# Fitting a minibinder to the sheet of ribosomal protein uL18

The binder covers a stretch of β-sheet on bacterial uL18, a protein of the large ribosomal subunit, along with the adjoining loops and the side of a helix. This surface mixes exposed backbone, aromatic rings and charged side chains. Every structure and outcome here is a computed prediction, and none has been measured in an assay.

Target sequence: MGKSTDRSLARHRRRKRVRKKIFGTRDRPRLSLHKSNRYIYAQLIDDTEGKTLVFASSTKSSKTKGSSAKSLKVAEDLGKRLAGELKKKGIKQLVLDRNGYPYHGRIKIIAEVLRSQGIIF

Starting binder, 81 residues: SNFERIPDEGGDVEEVGVGLDRPEVQALIRRAQRLHLEIIELEEEKEEEEGEEREEIQREIEEKEAQMRATLREIRRLLAQ

Predicted structure:
């Protein structure tokens, strides 16, 4: 089916274009988000030094299947934890790098939690 | 410790690391990211396949997930020093 391959290619094209405009610093790091079926991997990156200032991952519950409400709660918790680490470091802003993912589901939850905690982006 | 903030109850946030200045930890973080990107790519390929090919891709995913878990454990170990 060409639609699944098209989705992968579209994400690659979007990522290339966005990379030119997204740049993180120590005071305004780049939040890079990737997700797989089992994991979300999040990094707050200072591109001037090529360093990750904060990283976190989350995993899907292994005891339940099709628990999308639980996966959204895990994304919410991840967002709160990232906000806490940013506050500890005195960082009040970031630039969001969705890596081509649509603004939806777990990605949207993380972003909205960060905004609700006062992080600007 | 910074690594023990989050209980392991399945489906929970596993790591929020601090003290990541060391080059060896940074290299492991990059390795974990590379493994995760490979898993993502394999999951997309798996959706396009059926039968034995799909099963082969699933085995590759499981191998990379094990490598990712080992990489994350090594990060934890170094940060606990």
């Amino acid at each position: 089916m060409g639609k699944s391959t098209d989705r992968s290619l579209a994400r690659h094209r979007r990522r290339k274009r966005v990379r030119k405009k997204i740049f993180g610093t120590r005071d305004r790091p780049r939040l890079s988000l990737h997700k797989s079926n089992r994991y979300i991997y999040a990094q707050l990156i200072d591109d001037t030094e090529g360093k990750t200032l904060v990283f976190a991952s989350s995993t899907k519950s292994s005891k339940t299947k099709g628990s999308s409400a639980k996966s959204l709660k895990v994304a919410e918790d991840l967002g709160k934890r990232l906000a806490g680490e940013l506050k500890k470091k005195g960082i009040k802003q970031l630039v969001l790098d969705r890596n081509g993912y649509p603004y939806h589901g777990r990605i949207k939850i993380i972003a909205e939690v960060l905004r609700s905690q006062g992080i600007i982006f | 410790s910074n690594f023990e903030r989050i209980p392991d109850e399945g489906g929970d946030v596993e790591e929020v690391g601090v003290g990541l200045d060391r080059p060896e930890v940074q290299a492991l973080i990059r390795r974990a990211q590379r493994l995760h990107l490979e898993i993502i790519e394999l999951e997309e390929e798996k959706e396009e396949e059926e039968g034995e090919e799909r099963e082969e891709i699933q085995r590759e995913i499981e191998e990379k997930e094990a490598q990712m878990r080992a990489t994350l454990r090594e990060i934890r170990r170094l940060l606990a020093q």

The starting minibinder pairs a short strand with target Phe55 and Ser57. Its first helix runs from target Thr52 past Tyr41 to the loop around Ser36, and its second helix reaches target Arg38 and Tyr39. Each mutant is built on the current lead, the best design so far, and compared with it. Substitutions always refer to the binder.

## The paired strand and the first helix

What does E15F/I40S/L72V do to the starting design?

Prediction: The mutant scores below it. Binder Glu15 originally pairs with the backbone of target Ser57, Ile40 rests against target residues 34–36, and Leu72 grazes target Phe55. The mutant cannot be placed reliably, leaving no new contacts to interpret.

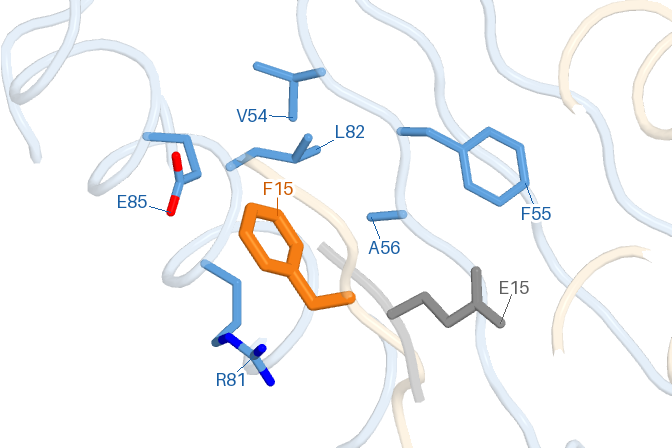
E15F near target Phe55, Ala56 and Arg81, with the old side chain gray, the new one orange and target residues blue. In every panel, a dashed line is a polar contact in that particular model; some don't hold up in repeat predictions, and the text doesn't count them.

How does E43Y, on the first helix, fare alone?

Prediction: The loss is large, and the model finds no dependable binding position. Binder Glu43 lies against target Ser36 and Asn37, hydrogen bonding to the latter's backbone. A bulky ring may be a poor replacement for a flexible carboxylate there.

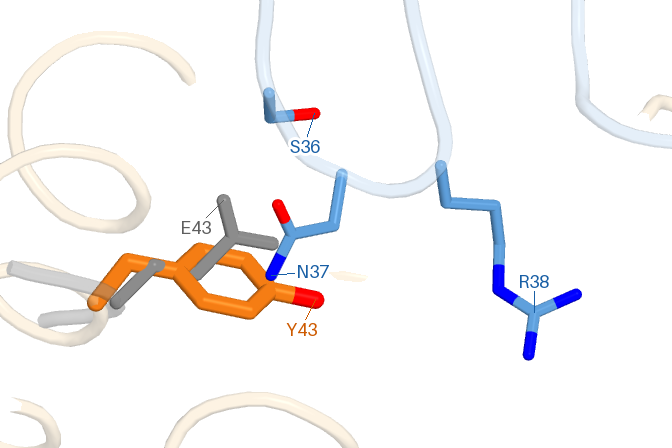
E43Y, laid onto the earlier design's pose, beside target Ser36, Asn37 and Arg38.

What comes of G17F/H36F?

Prediction: The modelled interface improves, and this becomes the current lead. Binder Phe17 keeps glycine's backbone pairing with target Phe55 and adds packing against that residue. On the first helix, Phe36 gives up histidine's hydrogen bond to target Ser36 and its contact with Ile40, but still meets target His34, Lys35, Ser36, Tyr39 and Tyr41. Extra nonpolar burial is a plausible explanation, though the substitutions cannot be credited separately.

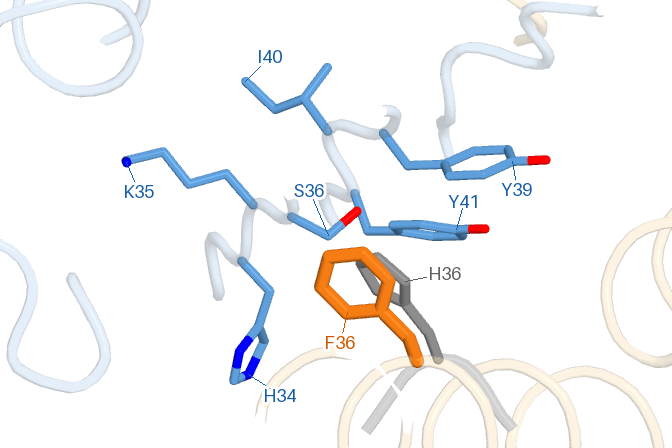
H36F among target His34, Lys35, Ser36, Tyr39 and Tyr41.

## The first helix along the sheet

Next is F36L/E43I: what happens?

Prediction: This mutant is less likely to bind, by the model. Of the target residues around binder Phe36, the smaller leucine reaches only His34 and Tyr41. Binder Ile43 still touches target Ser36, but its hydrocarbon side chain cannot hydrogen bond to Asn37. Either loss could matter.

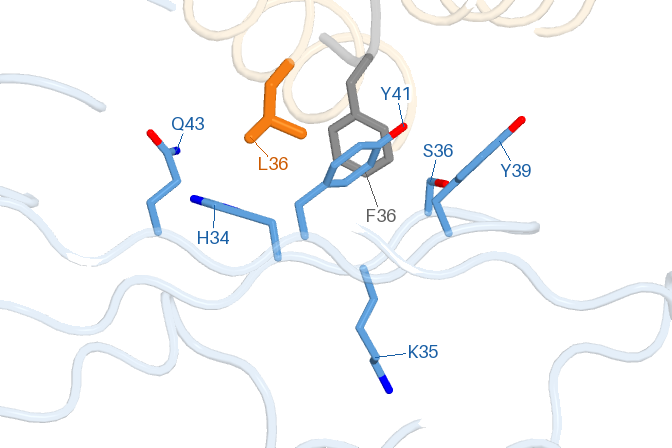
F36L with target His34, Tyr39 and Tyr41.

How does Q33K/F36H compare?

Prediction: It scores far below the current lead. Binder Gln33 hydrogen bonds to target Gln43, which lysine only brushes. Histidine, back at position 36, keeps target His34, Lys35 and Tyr41 but loses Ser36 and Tyr39. The starting design also has this histidine, so the size of the drop may owe something to the lysine.

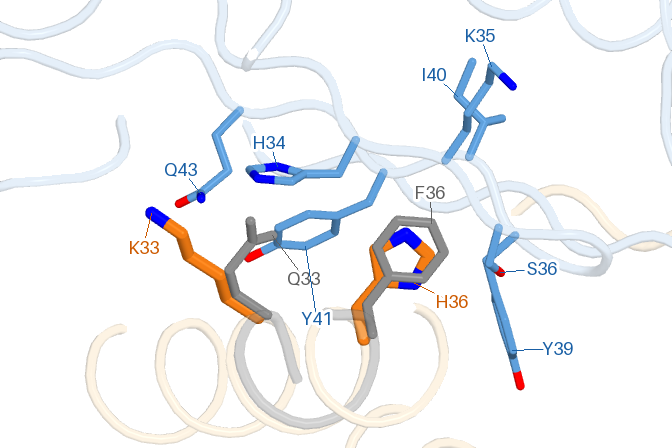
F36H and Q33K near target His34, Tyr39, Tyr41 and Gln43.

What about L37M/I39M/E43N, close together on the same helix?

Prediction: The combination is computed to be unfavorable, and the binder shifts on the target. Binder Met39, replacing a marginal isoleucine, picks up target His34 while position 37 loses it. The shorter Asn43 leaves target Ser36 and Asn37, suggesting that polarity alone may not replace glutamate.

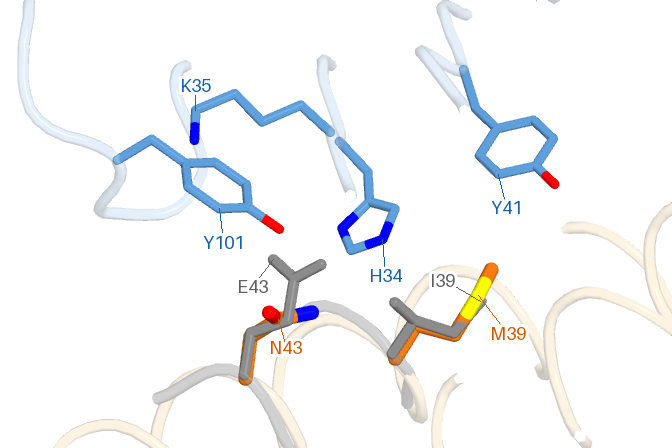
E43N and I39M near target His34, Lys35 and Tyr101, with the old binder laid onto the new pose.

Where does Q26T/F36S leave the design?

Prediction: The modelled interface deteriorates sharply, with no trustworthy placement of the binder. In the current lead, Gln26 touches target Lys51 and hydrogen bonds to the Thr52 backbone, while Phe36 spans the patch around target Tyr39. Shortening both probably removes support at separate points along the helix.

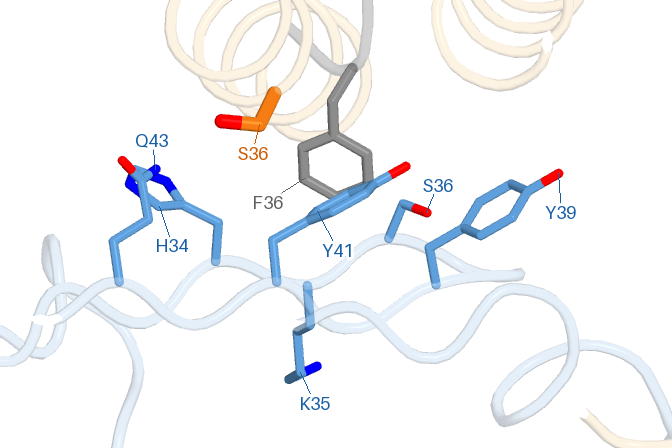
F36S facing target His34, Ser36, Tyr39 and Tyr41.

What is the effect of F17G/I40S?

Prediction: The result is a predicted loss. Binder Gly17 only skims target Phe55, and the backbone pairing there disappears. Binder Ser40 hardly reaches target Lys35, where isoleucine lay against both Lys35 and Ser36. Contacts appear elsewhere, including binder Ile75 with target Phe55, but apparently do not compensate.

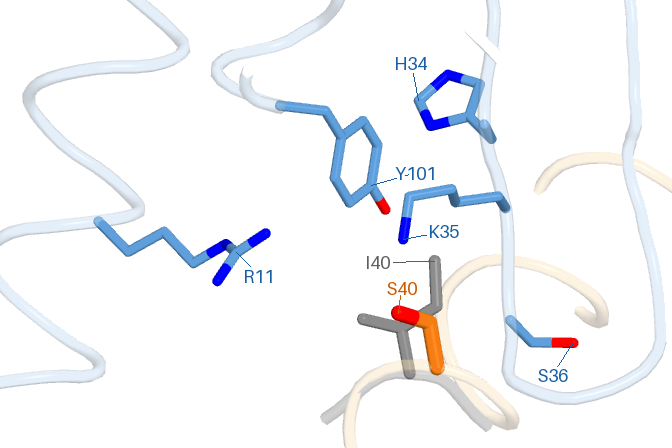
I40S near target His34, Lys35, Ser36 and Tyr101.

How does Q26S/E62Q turn out?

Prediction: The current lead scores above this mutant. Binder Ser26 has no lasting target contact, and is probably too short to make glutamine's hydrogen bond to the backbone of target Thr52. Binder Glu62, on the second helix, only grazes target Lys63 before Gln62 loses touch, so position 26 is the likelier cause.

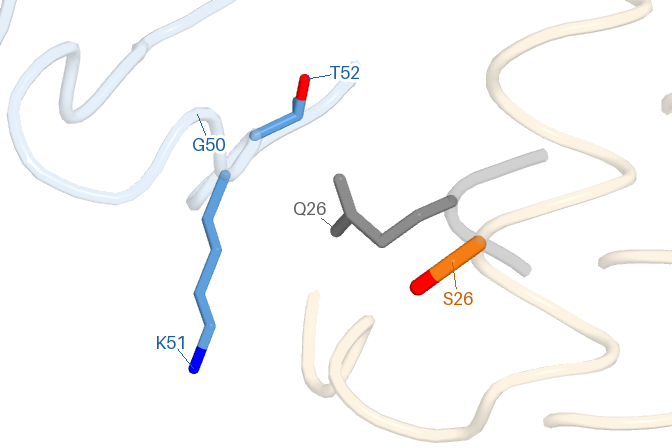
Q26S opposite target Gly50, Lys51 and Thr52.

## The rim and the strand's neighbors

What follows from E9L/I39K/E48Q?

Prediction: Binding is less likely, by the model. In the binder's opening loop, Leu9 trades a backbone hydrogen bond to target Lys70 for contact with Val74. Binder position 39 stays peripheral. Neutral Gln48 loses glutamate's salt bridge with target Arg7, and binder Glu43 loses its bond to target Asn37. Adding net positive charge may be unhelpful against these basic regions.

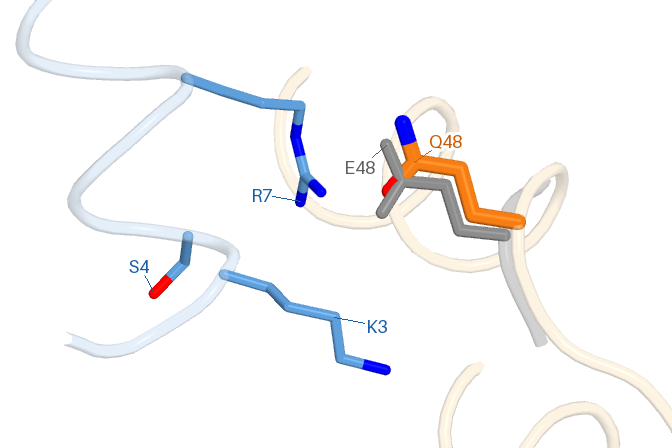
E48Q beside target Lys3, Ser4 and Arg7.

What does V18S do, just past the binder's strand?

Prediction: The mutant scores about level with the current lead, which stays in place. Binder Val18 sits against target Val54 and Glu85, whereas serine hydrogen bonds to Glu85. With both nonpolar and charged neighbors, this position seems able to exchange one kind of interaction for the other.

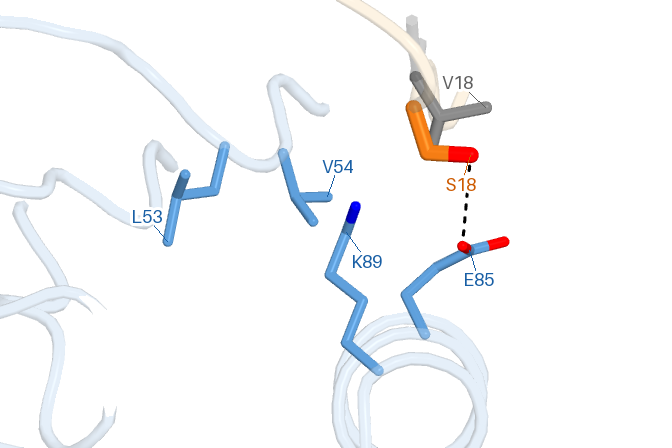
V18S near target Val54, Glu85 and Lys89.

How does the design respond to V16A/I40D/E65F?

Prediction: There is a large predicted loss, and the binding position becomes uncertain. In the current lead, Val16 contacts target Ala56 and Arg81, Ile40 contacts target Lys35 and Ser36, and Glu65 forms a salt bridge with target Arg38. Trimming the first, charging the second and neutralizing the third could each contribute.

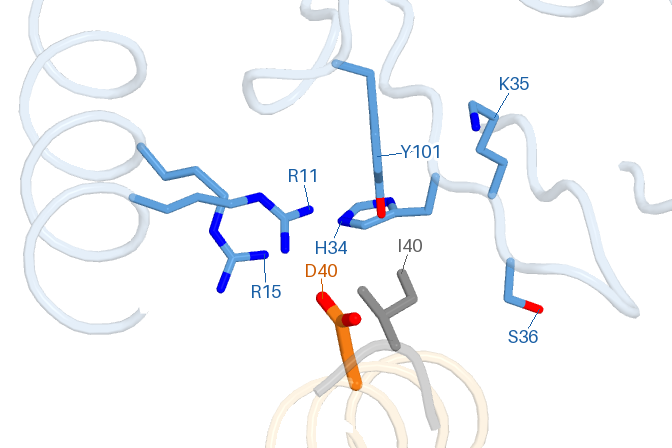
I40D near target Arg11, His34, Lys35 and Ser36.

And E15F/E43T?

Prediction: The modelled interface deteriorates and the binder moves. Binder Phe15 has only glancing contact with target Ser57, without the earlier backbone pairing, and Thr43 no longer holds the target's Ser36–Asn37 loop. Phenylalanine has the same backbone groups as glutamate, so the lost pairing may reflect the overall shift.

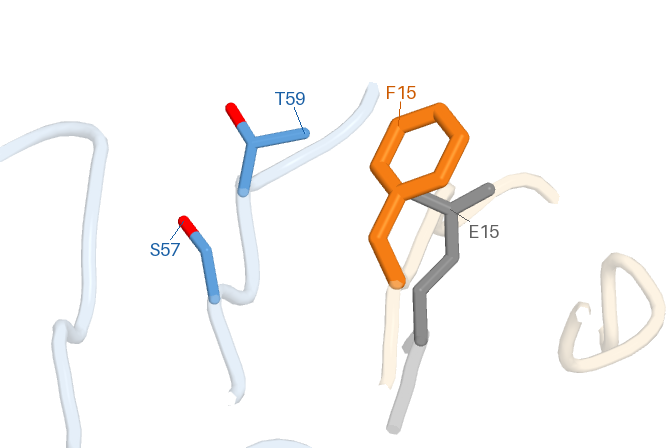
E15F beside target Ser57 and Thr59.

What changes with E9K/Q26L?

Prediction: The pair is computed to be unfavorable. Binder position 9 loses its backbone hydrogen bond to target Lys70, perhaps because like charges repel. Binder Leu26 cannot make glutamine's side-chain hydrogen bond to target Thr52, and it finds no stable packing in exchange.

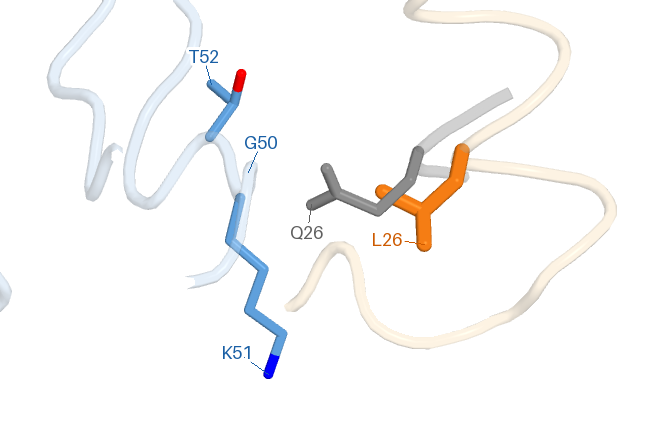
Q26L facing target Gly50, Lys51 and Thr52.

How does F17G/G19N/F36Y perform?

Prediction: It scores well below the current lead, a large drop. Binder Gly17 keeps the backbone pairing with target Phe55 but loses the ring contact, and loop position 19 stays off the target. Binder Tyr36 retains target Tyr39 and Tyr41, but leaves residues 34–36 to meet target Phe55 and hydrogen bond to Ser57. Its hydroxyl may draw the ring out of place, although the other substitutions cloud that reading.

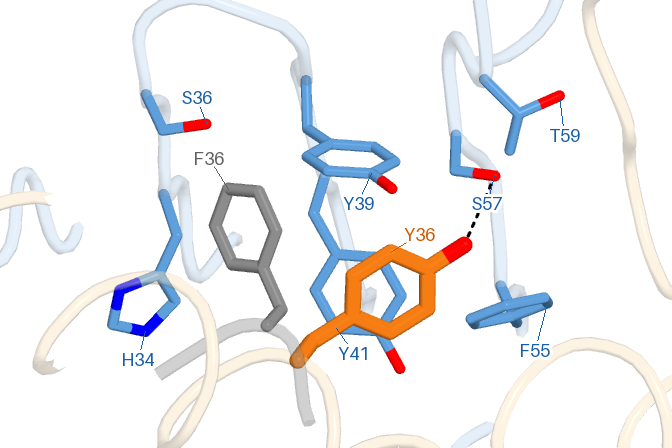
F36Y among target His34, Tyr39, Tyr41, Phe55 and Ser57.

## The second helix and the start of the strand

What happens with E43L/E65I, one on each helix?

Prediction: The model gives a predicted loss. Neither new side chain keeps a consistent target contact. Binder position 43 loses its hydrogen bond to target Asn37, and position 65 loses target Tyr39 and the salt bridge with Arg38. This polar loop appears to offer little to these aliphatic replacements.

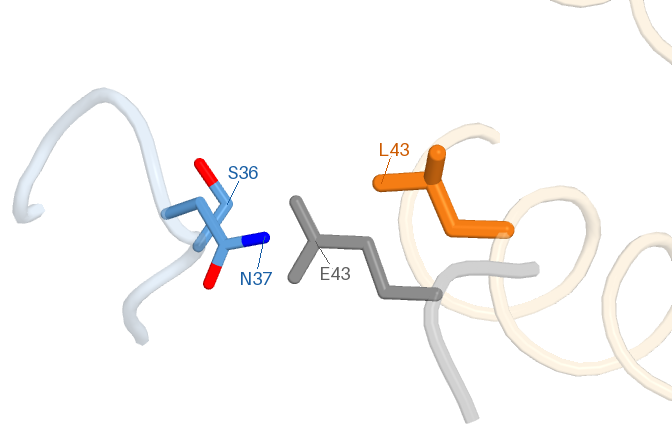
E43L next to target Ser36 and Asn37.

What does V13S/Q33L/M68F bring?

Prediction: A large predicted gain makes this the current lead. Binder Ser13 keeps valine's backbone pairing with target Thr59, though an additional hydrogen bond there is lost. Binder Leu33 exchanges the hydrogen bond to target Gln43 for packing against Tyr41, and Phe68, like methionine, meets target Tyr39 and Tyr41. Binder Ile29 also regains a backbone hydrogen bond to target Tyr41. Better enclosure of the tyrosines could explain the gain, but no substitution is isolated.

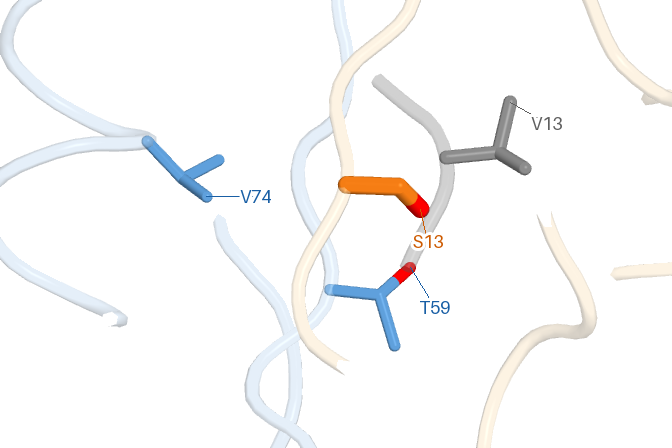
V13S with target Thr59 and Val74.

How does E15G/F68L compare with that design?

Prediction: The mutant scores below it. Binder Gly15 still pairs with target Ser57, but the nearby pairing of binder Ser13 with target Thr59 is lost, possibly because glycine loosens the strand. Binder Leu68 keeps target Tyr41 and loses Tyr39.

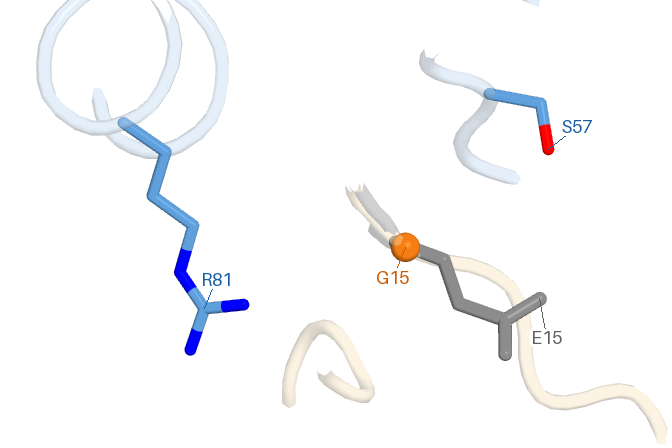
E15G near target Ser57 and Arg81.

What is the outcome of R69F, on the second helix?

Prediction: The substitution is computed to be favorable and is carried forward. Binder Arg69 hydrogen bonds to target Tyr39 but sits near the like charge of target Arg38. Phenylalanine lies against target Tyr39 and Thr59 instead. Removing repulsion and adding packing probably outweigh the lost hydrogen bonds, which include those from binder Asp12 to target Ser61.

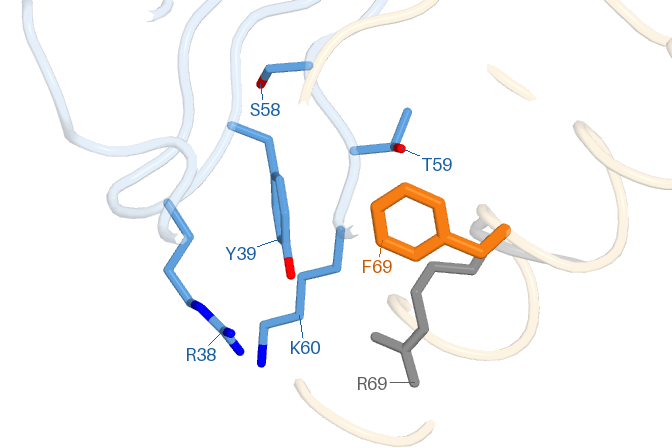
R69F among target Arg38, Tyr39 and Thr59.

## The whole interface

The best design overall carries V13S/G17F/Q33L/H36F/M68F/R69F. It scores far above the start, and its interface is predicted with confidence.

Final binder: SNFERIPDEGGDSEEVFVGLDRPEVQALIRRALRLFLEIIELEEEKEEEEGEEREEIQREIEEKEAQFFATLREIRRLLAQ

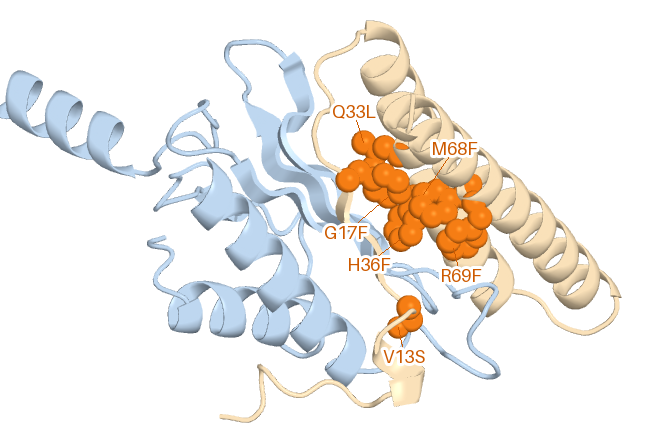
The final complex, with the target pale blue, the binder pale orange and side chains that differ from the start as orange spheres.

The predictions favor a binder that pairs its backbone with the target's sheet and covers the exposed aromatic rings. Binder positions 13, 15 and 17 pair with target Thr59, Ser57 and Phe55. Phe17, Leu20, Ile29 and Leu72 surround target Phe55, while Leu33, Phe36, Phe68 and Phe69 cover target Tyr39 and Tyr41. Nonpolar Val16, Leu37 and Ile40 fill in beside them, and position 18 accepts valine or serine.

Around this center, the model prefers polar side chains with enough reach: binder Gln26 for the backbone of target Thr52, Glu43 for that of Asn37, and Glu65 for the charge of Arg38.

The predictions argue against replacing those polar residues, exchanging binder Phe36 for a smaller or more polar residue, putting glycine in the strand, or placing arginine beside target Arg38. Only E43Y, V18S and R69F are tested alone, so the other preferences are inferences from combined substitutions and modelled contacts.